Mutations in a nanobody designed against PqqD

The target was coenzyme PQQ synthesis protein D (PqqD) from Micrococcus. The site spanned several helices and neighbouring strands and loops, mixing acidic side chains, hydrophobic patches and exposed backbone.

Target sequence: MTALRRTHPVAQVLVDDPVCTVVAHVPAGRAVVLQGASEVIWHRLPAAEEPALGASQLAAELAQETGVDVVVLEQQVLDMAADLAEQGLVELL

Starting nanobody (VHH, 113 residues): DVQLQASGGGSVQAGGSLRLSCVASQNVSNFHLMGWYRQVPGSQRERVALIADSGTSYAGSVEGRFTISRDNAKNSIYLQMNNLKPEDSAVYYCRAFSRSSYWGQGTQVTVSS

A model of the two together, with the target as the first chain:
Amino acid sequence: MTALRRTHPVAQVLVDDPVCTVVAHVPAGRAVVLQGASEVIWHRLPAAEEPALGASQLAAELAQETGVDVVVLEQQVLDMAADLAEQGLVELL
Amino acid sequence: DVQLQASGGGSVQAGGSLRLSCVASQNVSNFHLMGWYRQVPGSQRERVALIADSGTSYAGSVEGRFTISRDNAKNSIYLQMNNLKPEDSAVYYCRAFSRSSYWGQGTQVTVSS
Repeated sequence: MTALRRTHPVAQVLVDDPVCTVVAHVPAGRAVVLQGASEVIWHRLPAAEEPALGASQLAAELAQETGVDVVVLEQQVLDMAADLAEQGLVELL
Repeated sequence: DVQLQASGGGSVQAGGSLRLSCVASQNVSNFHLMGWYRQVPGSQRERVALIADSGTSYAGSVEGRFTISRDNAKNSIYLQMNNLKPEDSAVYYCRAFSRSSYWGQGTQVTVSS
């Protein structure tokens, strides 16, 4: 079972126009703009010092909140987590 | 700033049609998903229809009668409601979902037999 958490403390800025979250690794990371599904997933992940969160559990929580099919959400979570891990923002365990 | 303005509600006889509109204050593709929910007094809001880049989904009770769509040029989503039934009477709410849920004001739909 894939578990997820953020890799390092990051600086982040929440923007409402357009809706997005801008993140960068402290102290010298490049800024990354998160929007849509990647923004949703990012804000639900535990910090690097916290216990990791299972991808299935995150999908179940999002399904309860949105009414979207949990199978669809789990695939989105796994795809987005892989993308965020490629950018050094998320740890897959 | 995220604002949603729903409109298009009204009174109609059973079998009739209505079209709801929801205008967002920014591009509707900025959100993970948008949708329509409805609520009768004393109940929780229930999902009616959702739209995202990945497609659409509908509650079973409205499938085949309601169609959700979006128009990115007008920052809007719509709900075409056909063959309306008295049980469709409710306040309808537009929702956008990203890192948070953003809700519009409701628009009343009343279907008389």

All structures and binding outcomes described here were computed, not measured. Residues are numbered sequentially along each chain, without an antibody numbering scheme. Each round introduced two mutations into the working design, the best nanobody up to that point, so neither mutation's effect was isolated.

Round 1 combined H32I and R99H. In CDR1, H32 had rested against target G36, A37 and V40. In CDR3, R99 had formed salt bridges with target D16 and E39, hydrogen-bonded to the backbone of V15 and C20, and packed against L14, E39 and H43. The model suggested that the pair greatly hindered recognition of the target. No reliable pose emerged. Histidine, shorter and mostly neutral, probably could not span the two acidic residues as arginine had.

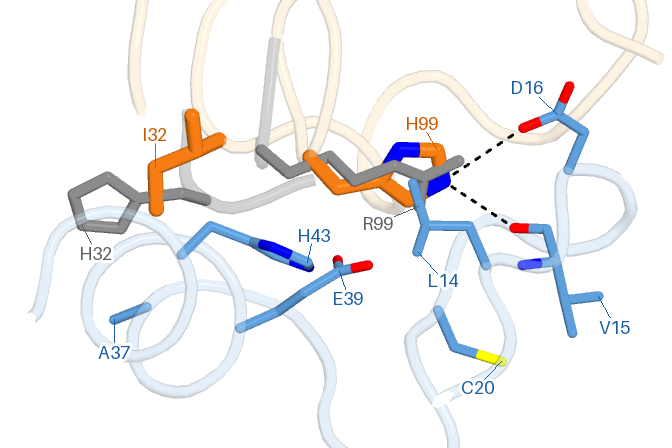
R99H and H32I with target L14, V15, D16, C20, A37, E39 and H43, showing old side chains in gray, new ones in orange and target residues in blue. In every panel, a dashed line is a polar contact in that particular model; the text counts only contacts that most of the models share.

Round 2 paired N30D, at a residue lying against target Q35, with R99S, at the arginine bridging target D16 and E39. The variant showed reduced predicted binding. The nanobody adopted a different pose, in which neither new residue held a lasting contact. Removing a positive charge while adding a negative one probably suited this acidic site poorly.

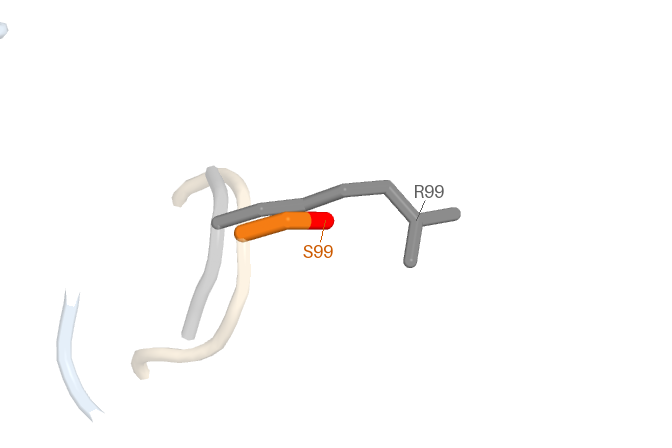
R99S, with the previous binder overlaid on the new pose.

Round 3 introduced N30M and Y102F. N30 had contacted target Q35, while Y102 had only grazed target D16 and V19. Benchmarked against the working design, the variant ranked far lower for predicted binding. It could not be placed with confidence, and the modest original contacts did not explain so large a loss.

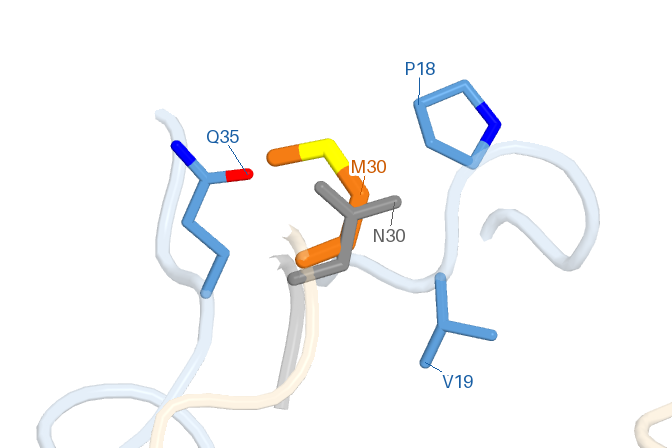
N30M with target P18, V19 and Q35.

Round 4 tested L50I in CDR2 and S98T in CDR3. L50 had brushed target T66, G67 and V68, and S98 had hydrogen-bonded to target E39. In predicted binding, the pair was an improvement, and both mutations entered the working design. I50 packed against target V68. T98 kept the bond to target E39, added one to the G36 backbone and contacted V19. Branching close to the backbone may have tightened the fit at either position while preserving its chemistry.

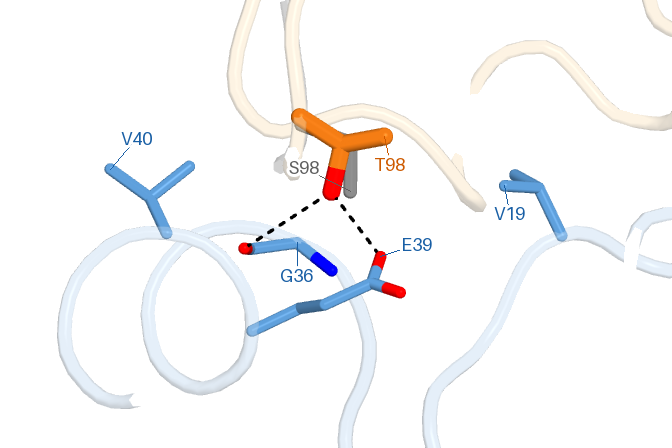
S98T with target V19, G36, E39 and V40.

Round 5 combined S54G and T98V. S54 had lain at the edge of target V68 and V72, while T98 had engaged target V19, G36 and E39. The model suggested that these mutations strongly hindered recognition. G54 made no stable contact, V98 retained only the packing against target V19, and binder D1 came near the like-charged target D16. Valine resembles threonine in shape but has no hydroxyl, so the lost hydrogen bonds were a likely cause.

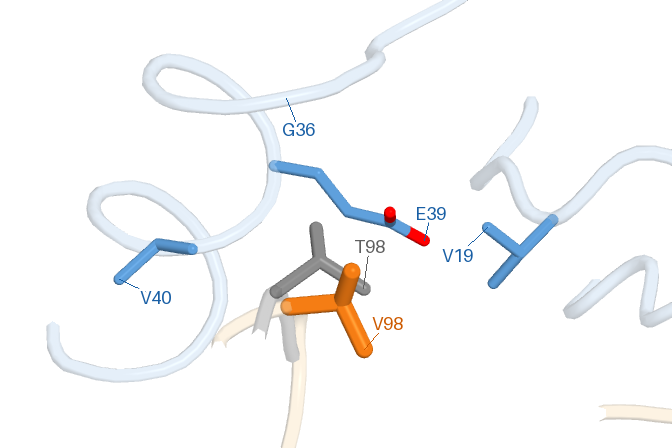
T98V with target V19, G36, E39 and V40.

Round 6 introduced R99P and Y102E. R99 had paired with target D16 and E39, and Y102 had lightly touched target D16 and V19. The variant showed sharply reduced predicted binding. No dependable pose was found. Proline may have distorted CDR3 as well as removing the salt bridges, and glutamate may have been repelled by target D16.

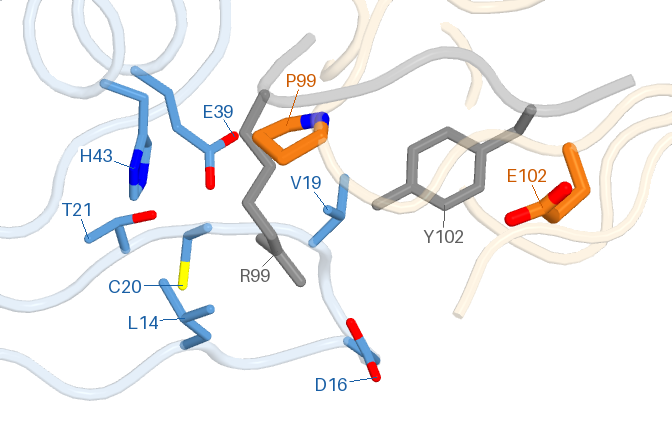
R99P and Y102E overlaid on the earlier pose, with target L14, D16, V19, C20, T21, E39 and H43.

Round 7 tested I50N and R99T. I50 had rested on target V68, and R99 had bonded to both acidic side chains and backbone on the target. Against the working design, the variant ranked far lower for predicted binding. Its placement was uncertain. Asparagine was probably a poor partner for a hydrophobic valine, and threonine lacked arginine's charge and reach.

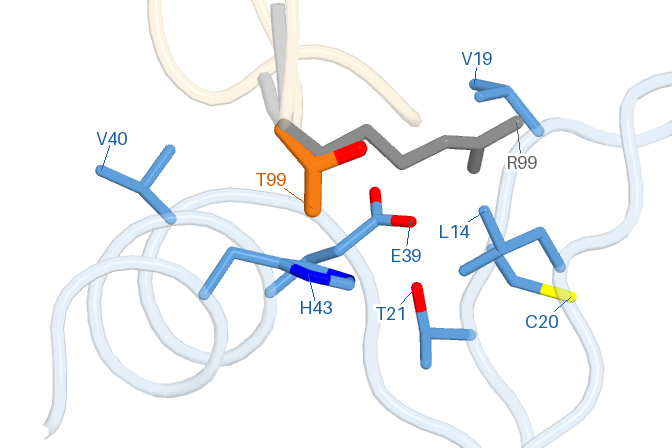
R99T overlaid on the earlier pose, with target L14, V19, C20, T21, E39, V40 and H43.

Round 8 combined F97H and R99N. F97 had lain against target V40, E65 and T66, and R99 had linked target D16 and E39. In modelled binding, the pair was a large step backward. The complex had no trustworthy pose. A smaller, more polar ring may have covered target V40 less well, although losing the arginine could have been enough.

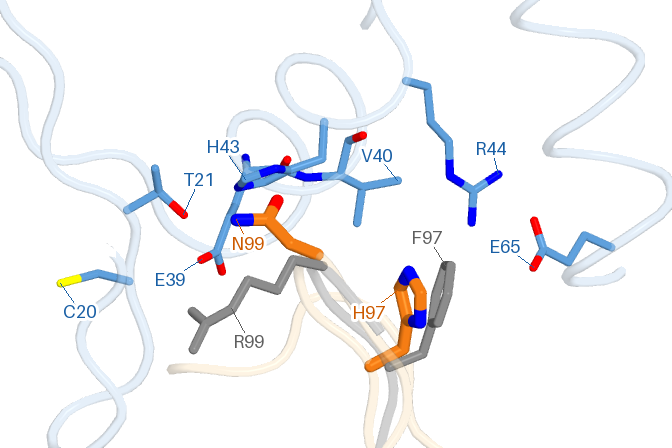
R99N and F97H overlaid on the earlier pose, with target C20, T21, E39, V40, H43, R44 and E65.

Round 9 introduced Q26N and S57R. Q26, in CDR1, had hydrogen-bonded to the backbone of target D16 and V19 and packed against P18 and V19. S57, in CDR2, had grazed target G67. The model suggested that the pair severely hindered recognition. It gave no reliable pose. Asparagine, one methylene shorter, may have fallen short of the target loop, or the bulky arginine may have lacked room.

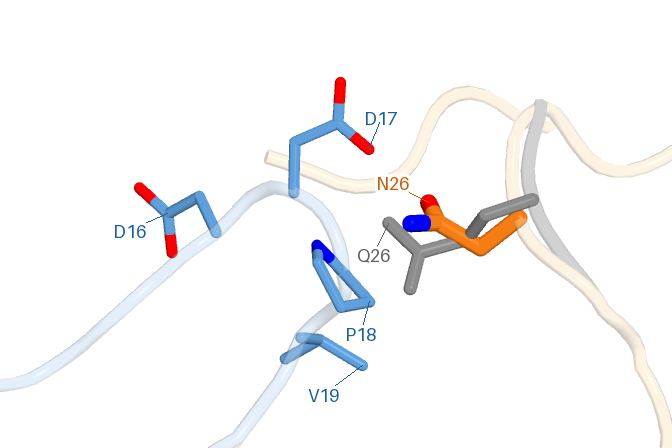
Q26N overlaid on the earlier pose, with target D16, D17, P18 and V19.

Round 10 paired Q26R, at the same backbone-bonding glutamine, with L33I, at a CDR1 residue resting on target T66. The variant showed greatly reduced predicted binding. I33 contacted target T66 and V68, but R26 only skimmed target D16 and D17. Binder N30 lost hydrogen bonds to target Q35 and G36, binder F31 left target V19, and binder D1 approached the like charge of target D16. Glutamine's backbone bonds may have held CDR1 in place, a role that positive charge did not fill.

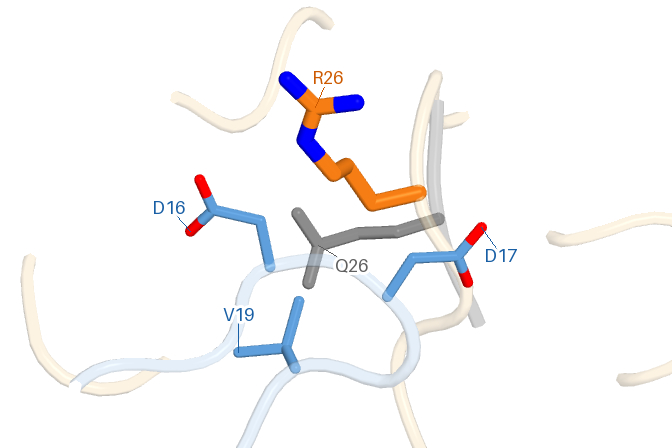
Q26R with target D16, D17 and V19, the previous binder overlaid on the new pose.

Round 11 tested H32M and S54R. H32 had covered target G36, A37 and V40, whereas S54 had scarcely reached target V68 and V72. Benchmarked against the working design, the variant ranked higher for predicted binding and replaced it. M32 covered the same patch, and R54 packed against target Q76 and D79, forming a salt bridge with the latter. Binder T98 lost its bond to the target G36 backbone. The new charge pair, a flexible nonpolar side chain on a nonpolar patch, or both probably outweighed that loss.

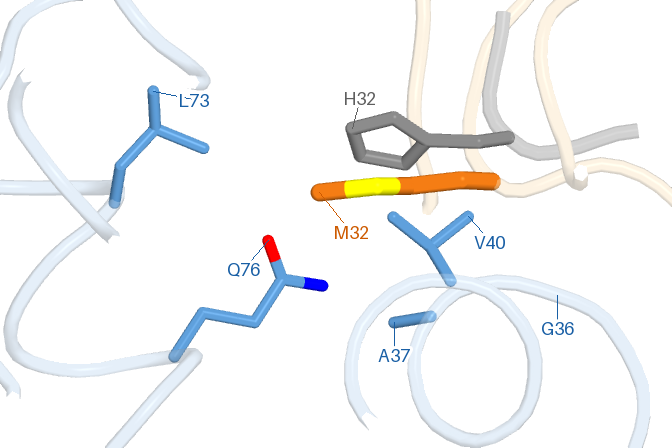
H32M with target G36, A37, V40, L73 and Q76.

Round 12 combined L33T and R95K. L33 had packed against target T66, and R95, in CDR3, was by then only brushing target E65 and T66. In predicted binding, the pair was an improvement, and both were carried forward. T33 stayed against target T66, while K95 had no persistent contact. Binder framework residue R47 gained hydrogen bonds to the backbone of target E65 and T66. The benefit may therefore have been indirect, with smaller side chains letting the framework settle closer.

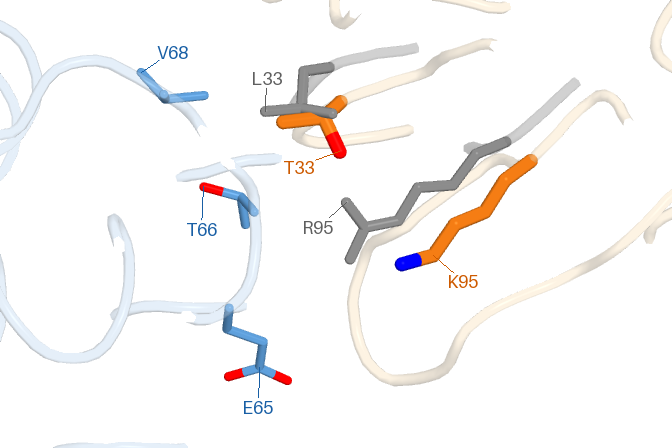
L33T and R95K with target E65, T66 and V68.

Round 13 introduced R54H and R99F. R54 had contacted target V72 and Q76 and paired with D79, while R99 had paired with target D16 and E39. The model suggested that the mutations greatly hindered recognition. The nanobody could not be reliably positioned. Neither ring is normally charged, so bulk apparently did not substitute for the salt bridges.

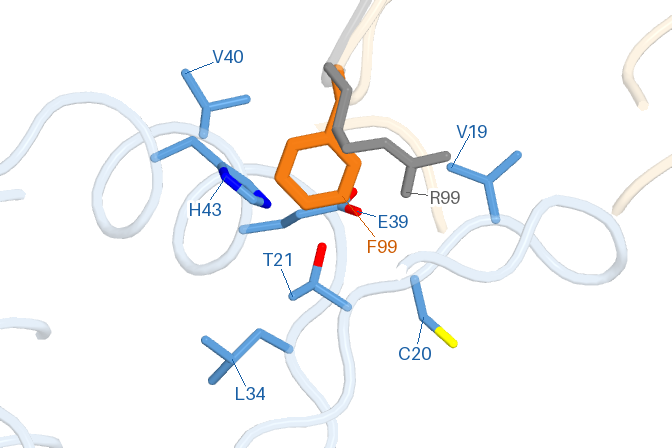
R99F overlaid on the earlier pose, with target V19, C20, T21, L34, E39, V40 and H43.

Round 14 tested M32V and T98K. M32 had lain across target G36, A37 and V40, and T98 had hydrogen-bonded to target E39. The variant showed much weaker predicted binding. No convincing pose emerged. Despite its complementary charge, lysine may have been too long for a space that accepted serine and threonine. Valine, like isoleucine earlier, branches near the backbone and may have fitted position 32 poorly.

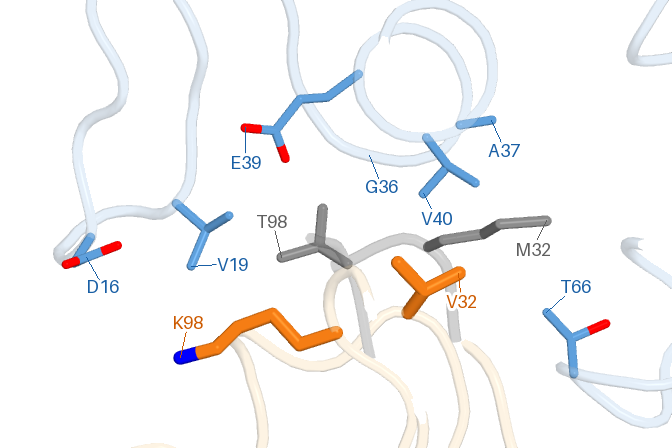
M32V and T98K with target D16, V19, G36, A37, E39, V40 and T66.

Round 15 combined F31H and T33N. F31 had only marginal contact with target G36, and T33 had rested on target T66. Compared with the working design, the variant ranked far lower for predicted binding. Its pose was unresolved, and these limited contacts did not account for the size of the drop. Either change might have altered the shape of CDR1.

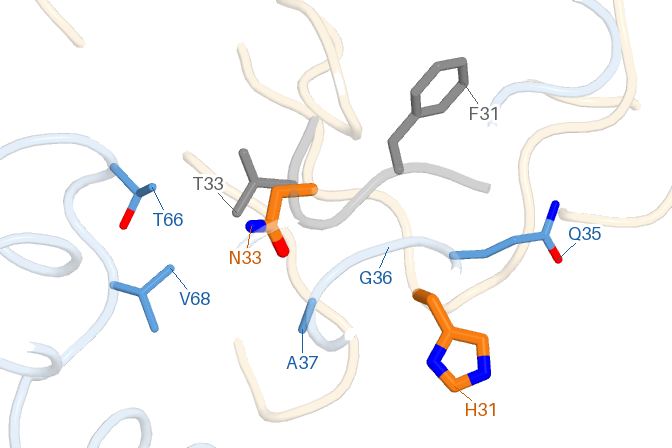
F31H and T33N overlaid on the earlier pose, with target Q35, G36, A37, T66 and V68.

Round 16 introduced M32K and R54A. M32 had covered target G36, A37 and V40, and R54 had reached along target V72 and Q76 to D79. In computed binding, the pair was a large step backward. No dependable pose was obtained. Lysine probably brought a charge onto a nonpolar patch, while alanine could not form the salt bridge.

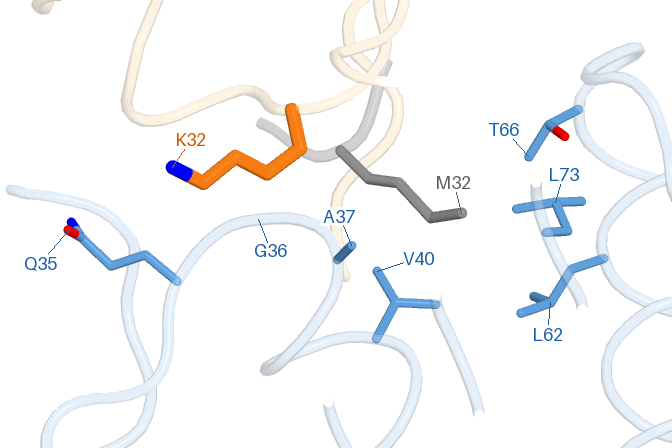
M32K overlaid on the earlier pose, with target Q35, G36, A37, V40, L62, T66 and L73.

The best design overall came from round 12 and carried H32M, L33T, L50I, S54R, R95K and S98T. It ranked far above the starting nanobody for predicted binding, and its interface was modelled with confidence.

Final sequence: DVQLQASGGGSVQAGGSLRLSCVASQNVSNFMTMGWYRQVPGSQRERVAIIADRGTSYAGSVEGRFTISRDNAKNSIYLQMNNLKPEDSAVYYCKAFTRSSYWGQGTQVTVSS

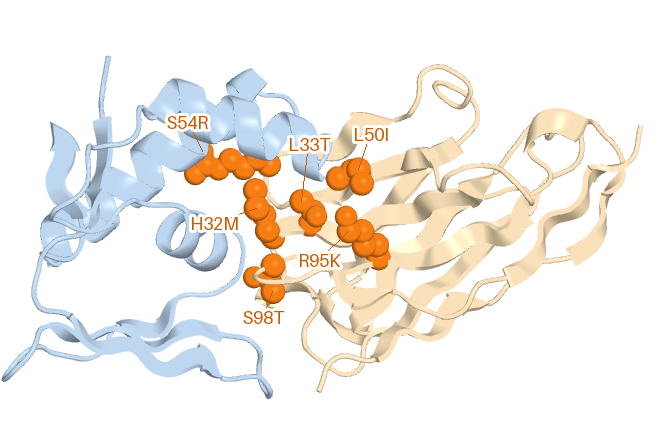
The whole final complex, with the target in pale blue, the binder in pale orange and side chains that differ from the start as orange spheres.

Taken together, the predictions favored a binder with arginines facing two acidic regions. Binder R99 bridged target D16 and E39 while bonding to nearby backbone, and every variant lacking it ranked lower. Binder R54 reached target D79. The predictions also favored specific hydrogen bonding, from a small hydroxyl-bearing residue at binder position 98 to target E39, and from glutamine at binder position 26 to the backbone of target D16 and V19. In the final model, binder N30 bonded to target Q35 and G36, and binder D1, R47 and S57 added further bonds to target backbone.

For packing, the favored binder had methionine at 32 over target G36, A37 and V40, phenylalanine at 97 against target V40 and T66, and threonine at 33 beside target T66. It also kept a hydrophobic residue at 50, although this was not among the main final contacts. With the caution that all mutations were tested in pairs, the predictions argued against removing either of those two arginines, replacing Q26 or N30, losing the hydroxyl at 98, placing charged or beta-branched residues at 32, or adding acidic side chains near this already acidic site.